A phenylalanine on a helix of bacterial phosphoheptose isomerase lay at the centre of the target site, with a tyrosine and a row of aspartates beside it and a short strand nearby. All structures and outcomes described here were computed, and none was measured in an assay.

Target sequence: MQNKVIAFDLDDVLCYRTSNEGDIEKYKSCKPIKSMINILNKCKSKGYKIIIYTSRGMTVFKGNRDLIYDNLFDITTRQLREWGVNYDQLIMGKVHYDLLIDDKALNNLQIKSLSDVDIFLNDIKAQ

Starting minibinder, 63 residues: MRLLDQARQGLAEARSAGGLYSDDDLDFLRDVVSQVAIADDDRDENSQILVRHLFRRMERVAQ

The binder's second helix laid F28 and V32 against that phenylalanine, F73, and reached toward the strand with Q35 and I38. Its third helix covered target Y69 with I49, L50 and H53, and paired R52, R56 and R57 with the aspartates D66, D70 and D74. Each step was compared with the parent, meaning the best design up to that point.

## Step 1: D31T/I49K/R60N

The predicted verdict on D31T/I49K/R60N was greatly reduced binding. In the parent, binder I49 rested against target R65 and Y69, while D31 and R60 only grazed the site. The variant could not be placed reliably and was dropped. A lysine beside target R65 may have been repelled, but its effect was not isolated.

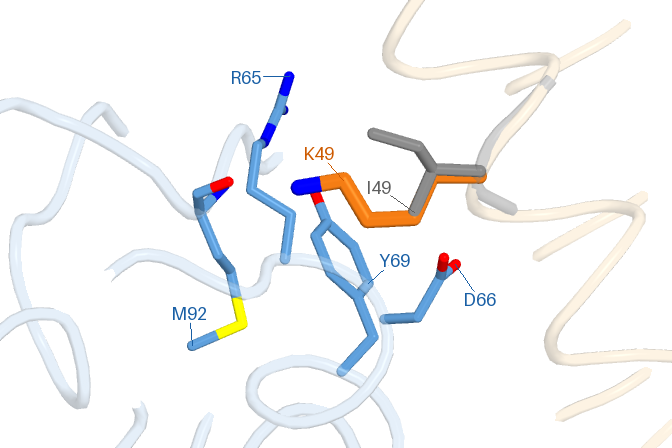
I49K is overlaid on the parent's pose near target R65, D66, Y69 and M92, with the old side chain gray, the new one orange and target residues blue. In every panel, a dashed line is a polar contact in that particular model; the text follows the consensus of the predictions, so the two can differ.

## Step 2: I38R/R52K

Under I38R/R52K, predicted affinity fell steeply, and the parent stayed. Binder I38 had leaned on target D88 and Q89, and binder R52 had formed a salt bridge with target D66. No dependable pose emerged, so either the long, charged arginine at 38 or lysine's more limited hydrogen bonding at 52 could have been responsible.

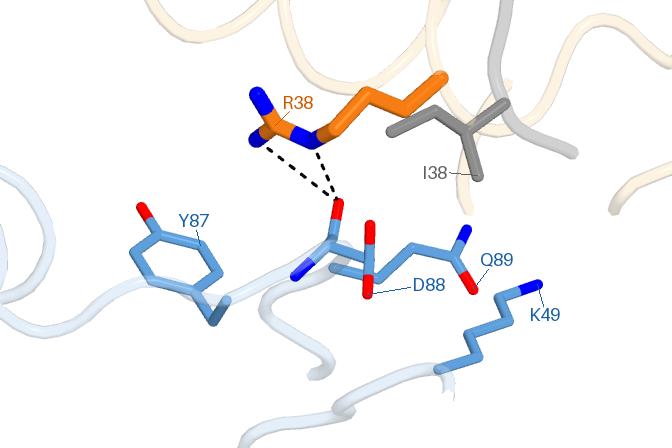
I38R is shown with target K49, Y87, D88 and Q89.

## Step 3: R52G/R56N

The computed outcome of R52G/R56N for target engagement was a large loss. Both binder arginines had paired with target D66, and R56 also with D70. The variant found no convincing position and was discarded. Removing positive charge opposite these aspartates was a likely cause, and glycine may also have loosened helix 3.

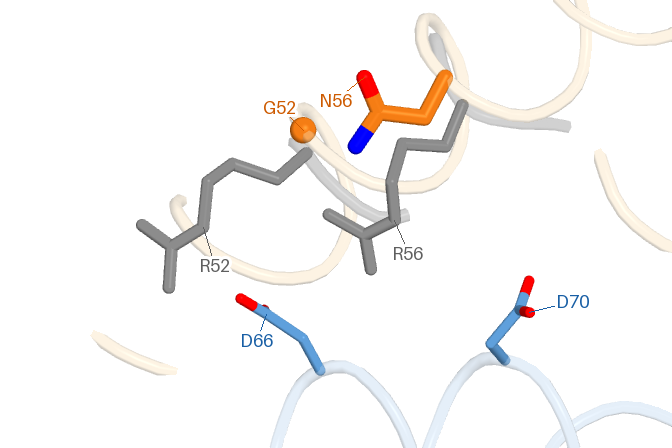
R52G and R56N are shown with target D66 and D70.

## Step 4: I38V/A39S

I38V/A39S: a better predicted binder, and the new parent. On helix 2, the smaller V38 kept the contacts with target D88 and Q89 and added the target's K49. Binder S39, like the alanine before it, only brushed target Q89. Valine may have fitted this edge more comfortably, although the credit could not be divided between the mutations.

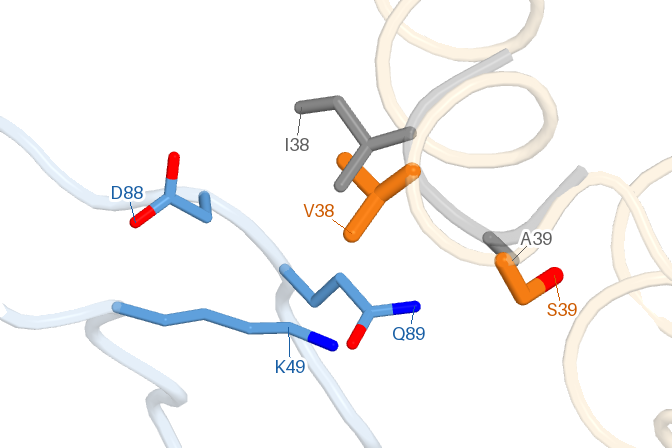
I38V and A39S are shown with target K49, D88 and Q89.

## Step 5: L11Y/D24E/F55M

With L11Y/D24E/F55M, the binder was predicted to hold the target far more tightly, and all three mutations were carried forward. Binder E24 preserved the salt bridge to target R78, while positions 11 and 55 had no lasting contact before or after.

Elsewhere, binder F28 spread onto target D74 and T77, binder R57 no longer sat near the similarly charged target R78, and binder H53 lost its hydrogen bond to the backbone of target Y69. The helices may have settled more favorably, but the mutated residues' own contacts did not explain the gain.

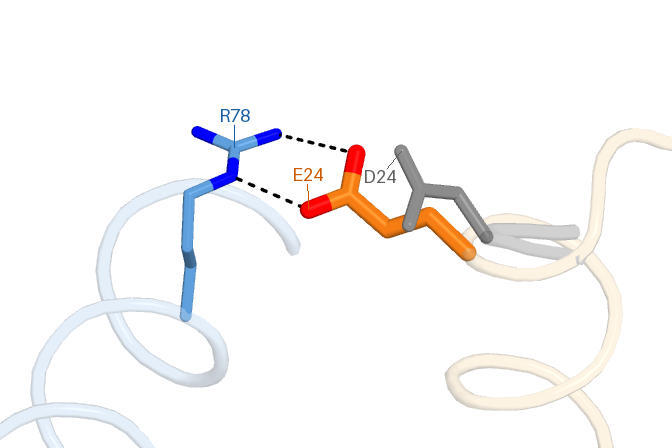
D24E is shown with target R78.

## Step 6: A12D

The verdict on A12D was essentially unchanged predicted binding, and it was not adopted. Position 12 lay on binder helix 1, where neither alanine nor aspartate engaged the target, so the new charge had no partner across the interface.

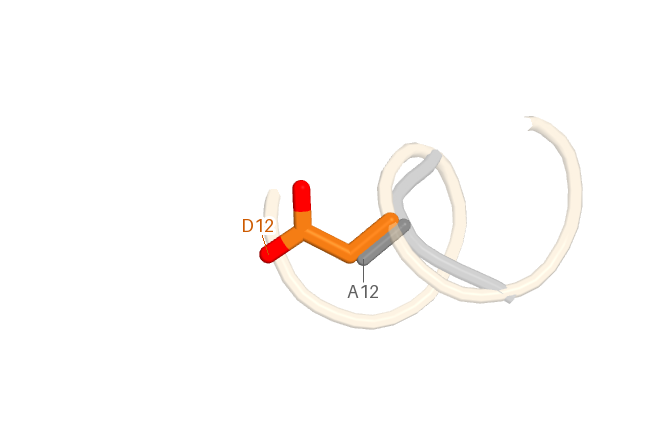
A12D is shown with no target residue near enough to draw.

## Step 7: H53S

Under H53S, modelled affinity went up, and the variant became the parent. Binder H53 had touched target Y69 and F73 and hydrogen-bonded to D70; serine kept only the hydrogen bond.

On helix 2, D31 gained contact with target F73 and a hydrogen bond to T77. In exchange, binder E24 lost its bridge to target R78, F28 left target T77, V32 left target F73, and R30 approached the positive target R81. A smaller residue at 53 plausibly let the helices reseat while preserving the bond to D70.

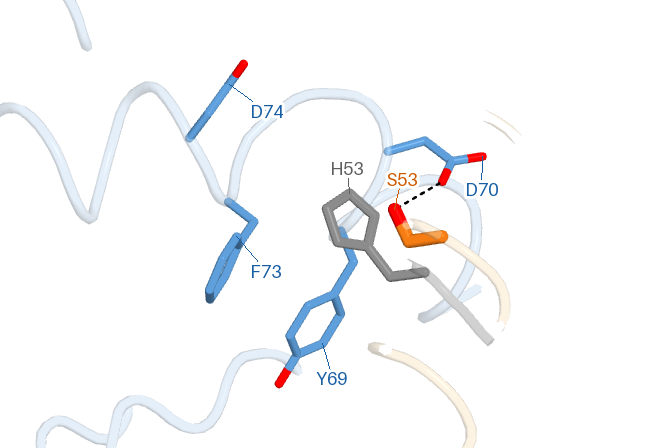
H53S is shown with target Y69, D70, F73 and D74.

## Step 8: E45R/I49K

The predicted outcome of E45R/I49K was a severe loss of engagement, so the parent stood. Binder E45 had formed a salt bridge with target R65, whereas R45 made no stable contact. The binder's new K49 still lay against target R65 and Y69, but binder N46 switched its hydrogen bond from R65 to Y69. Added positive charge around a target arginine was probably unfavorable.

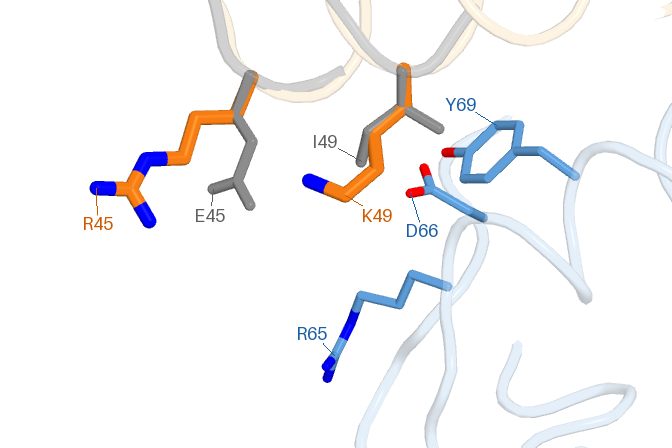
E45R and I49K are shown with target R65, D66 and Y69.

## Step 9: F28I/D31G/N46S

F28I/D31G/N46S: a worse binder by prediction, and not retained. Binder I28 still met target F73 and D74 and added R78, while binder S46 kept the hydrogen bond to target R65 but lost I91. Glycine gave up everything binder D31 had supplied, including contact with target F73, the bond to T77 and a salt bridge to R81. A new bridge from binder D25 to target R78 apparently did not compensate for the trimmed side chains.

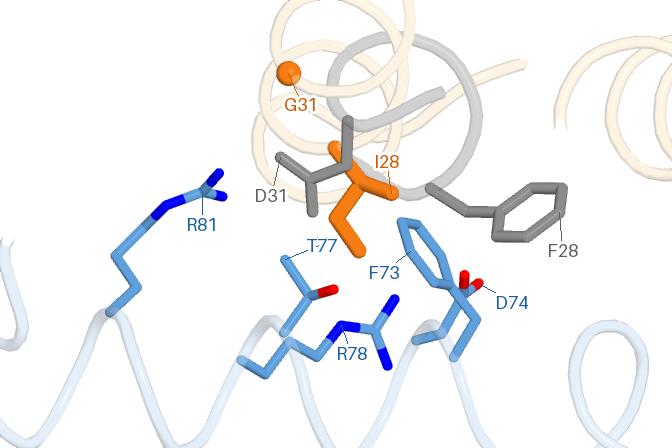
F28I and D31G are shown with target F73, D74, T77, R78 and R81.

## Step 10: Q9R

With Q9R, the binder was expected to bind about as tightly, and the parent was kept. Neither glutamine nor arginine at this helix 1 position held on to the target, consistent with that helix lying outside the interface.

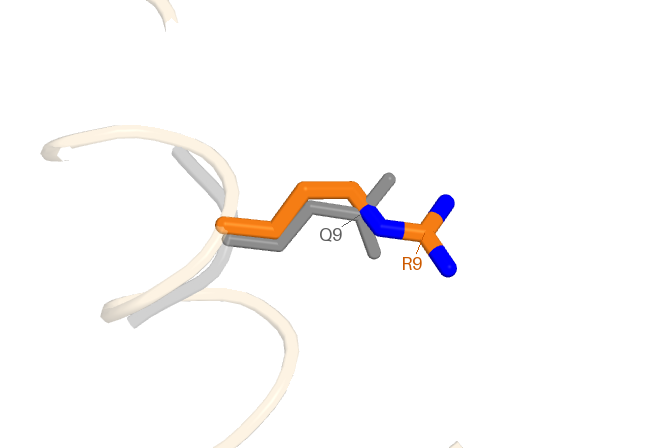
Q9R is shown with no target residue within drawing range.

## Step 11: Q35W/E45M/S53N

The computed verdict on Q35W/E45M/S53N was much weaker binding, with no trustworthy pose, and it was set aside. Binder Q35 had fitted against target F73 and Q89 while hydrogen-bonding to the backbone of D88 and L90, a role that bulky tryptophan was unlikely to fill. Methionine also removed the charge facing target R65, and asparagine altered the partner of target D70, so the blame could not be assigned.

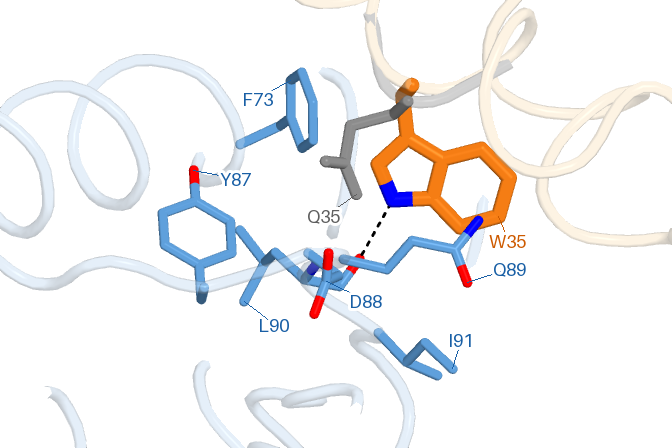
Q35W is shown with target F73, Y87, D88, Q89, L90 and I91.

## Step 12: D31V

Under D31V, predicted affinity went down, and aspartate stayed. Binder V31 still touched target F73 but could neither hydrogen-bond to T77 nor pair with R81. Binder Q35 also slipped off target F73, although E24 gained contact with target R78. This single mutation suggested that the carboxylate at 31 offered more than a nonpolar surface could.

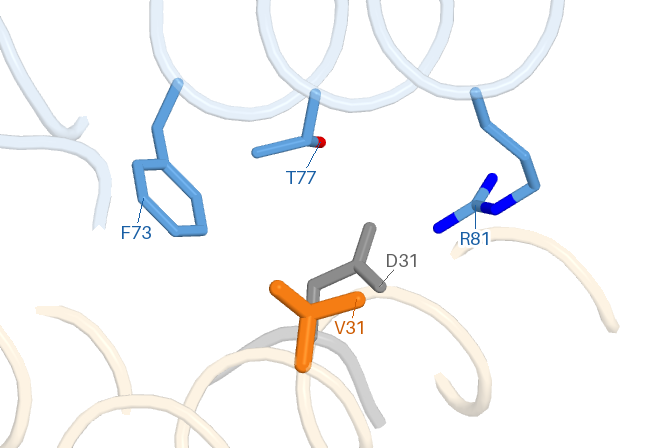
D31V is shown with target F73, T77 and R81.

## Step 13: R57T

The modelled outcome of R57T was a large loss of engagement, and it was rejected. Binder R57, late in helix 3, had formed a salt bridge with target D74, which short, neutral threonine no longer reached. Binder D31 also ended up near D74, acid beside acid. The arginine thus seemed important for balancing that charge, and a new bridge from binder D27 to target R78 did not make up for it.

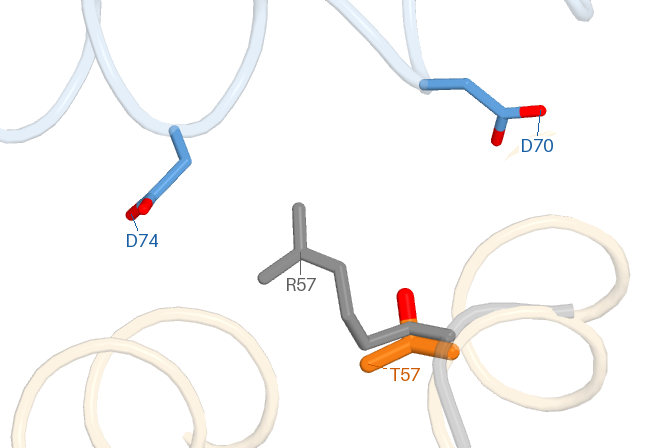
R57T is shown with target D70 and D74.

## Step 14: I49K/R57H

I49K/R57H: a far worse predicted binder, which left the parent in place. No reliable complex was obtained. Judging from the parent's contacts, lysine put positive charge against target R65, while histidine, shorter and mostly neutral, was a poor substitute in the bridge to target D74.

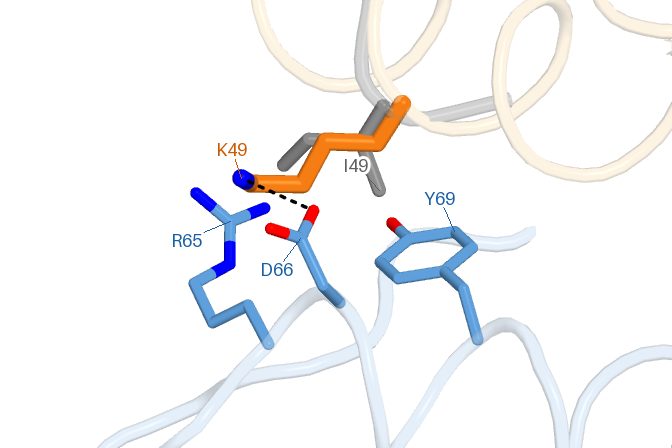
I49K is shown with target R65, D66 and Y69.

## Step 15: Q35E/L50F/S53G

With Q35E/L50F/S53G, the binder was computed to bind far less tightly and was not kept. Its position was uncertain, leaving several possible causes. Glutamate at 35 could not donate hydrogen bonds to the target backbone as glutamine could, phenylalanine at 50 may have crowded target Y69 and F73, and glycine lacked the hydroxyl that had bonded to target D70.

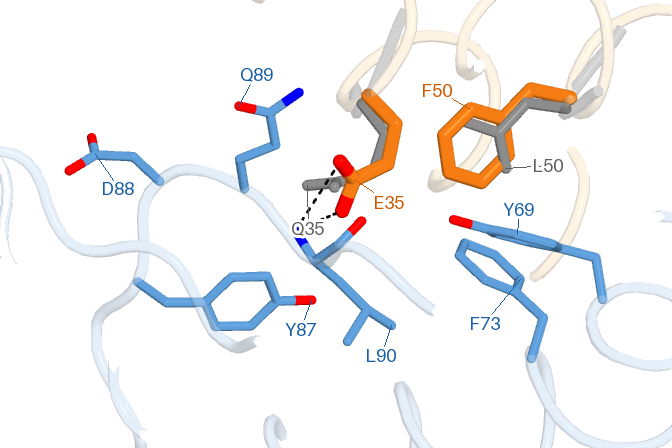
Q35E and L50F are shown with target Y69, F73, Y87, D88, Q89 and L90.

## Step 16: I49L/L50V

The verdict on I49L/L50V was reduced predicted binding, so the parent remained. Binder L49 still met target R65 and Y69, adding D66, and binder V50 still met target Y69 and F73. However, binder D31 lost target F73, and Q35 lost its bond to the backbone of target D88. Side-chain shape on helix 3 apparently influenced how helix 2 sat.

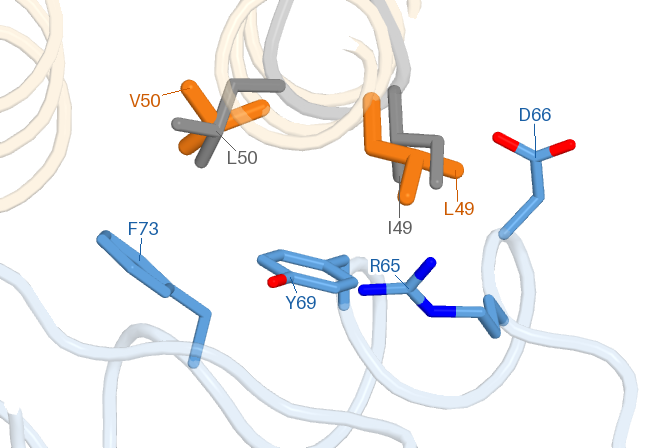
I49L and L50V are shown with target R65, D66, Y69 and F73.

## Step 17: Q35Y/I49V/L50F

Under Q35Y/I49V/L50F, computed affinity dropped sharply, and the variant was discarded without a credible pose. Binder Q35 and L50 had both touched target F73, so aromatic rings there may have overfilled the interface. Tyrosine also removed the amide that had bonded to the target backbone, and valine offered less surface to target R65 and Y69.

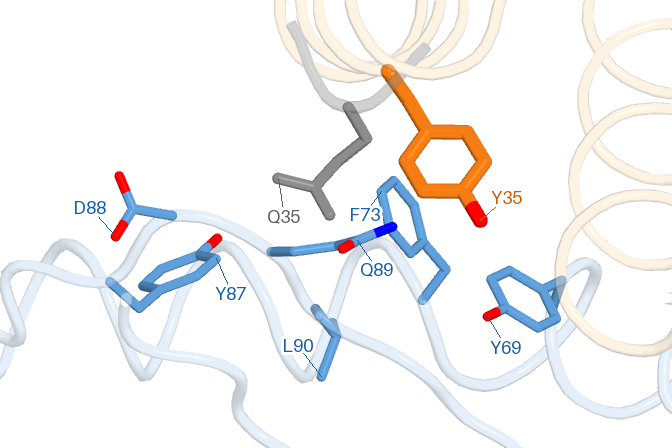
Q35Y is overlaid on the parent's pose near target Y69, F73, Y87, D88, Q89 and L90.

## Step 18: I49R/R52E

The predicted outcome of I49R/R52E was a heavy loss of engagement, and neither mutation was kept. Binder R49 stayed against target R65 and Y69 and even bridged to D66. Yet E52 now faced that aspartate with a negative charge, and binder E45 lost its bridge to target R65. The new ion pair apparently could not offset the disrupted ones.

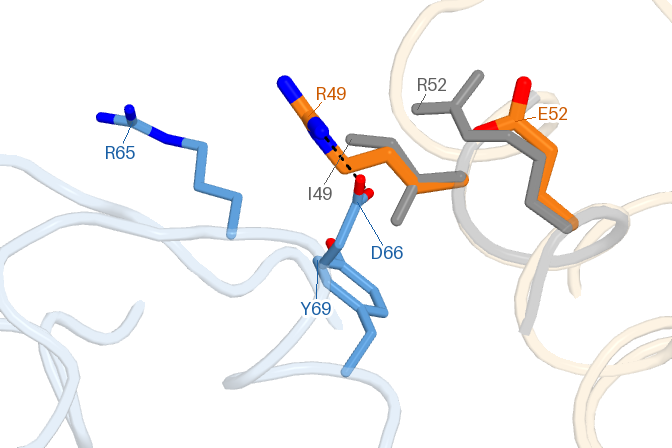
I49R and R52E are shown with target R65, D66 and Y69.

## The resulting design

The best design came from step 7. It carried L11Y/D24E/I38V/A39S/H53S/F55M and was predicted to bind far better than the start.

Final sequence: MRLLDQARQGYAEARSAGGLYSDEDLDFLRDVVSQVAVSDDDRDENSQILVRSLMRRMERVAQ

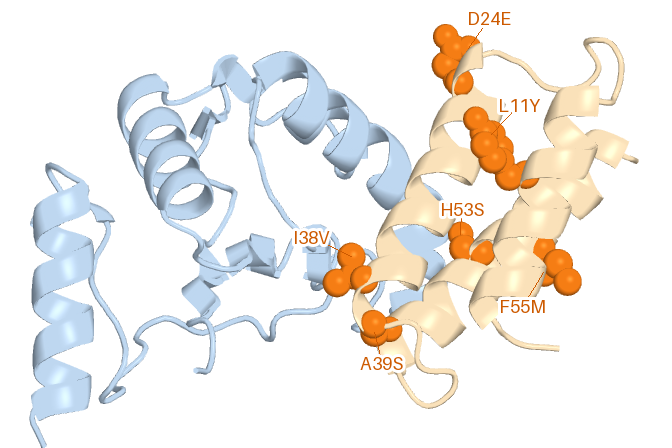
The whole final complex is shown with the target pale blue, the binder pale orange and side chains that differ from the start as orange spheres.

On binder helix 3, the predictions favored complementary charge: arginines at 52, 56 and 57 facing target D66, D70 and D74, and E45 with polar N46 facing target R65. A small hydrogen-bonding serine was preferred to histidine at 53. Nonpolar F28, I49 and L50 covered the target's aromatic pair, Y69 and F73.

On helix 2, they favored aspartate at 31 for target T77 and R81, glutamine at 35 for the backbone of target D88 and L90, and a compact valine at 38. The evidence was clearest for binder positions 31, 53 and 57, each of which was mutated alone.

The changes to avoid, by these predictions, were removing the charge at 31 or 57 and, judging from combined mutations, adding positive charge at 45 or 49, replacing the arginines at 52 and 56, or putting aromatic bulk at 35 or 50.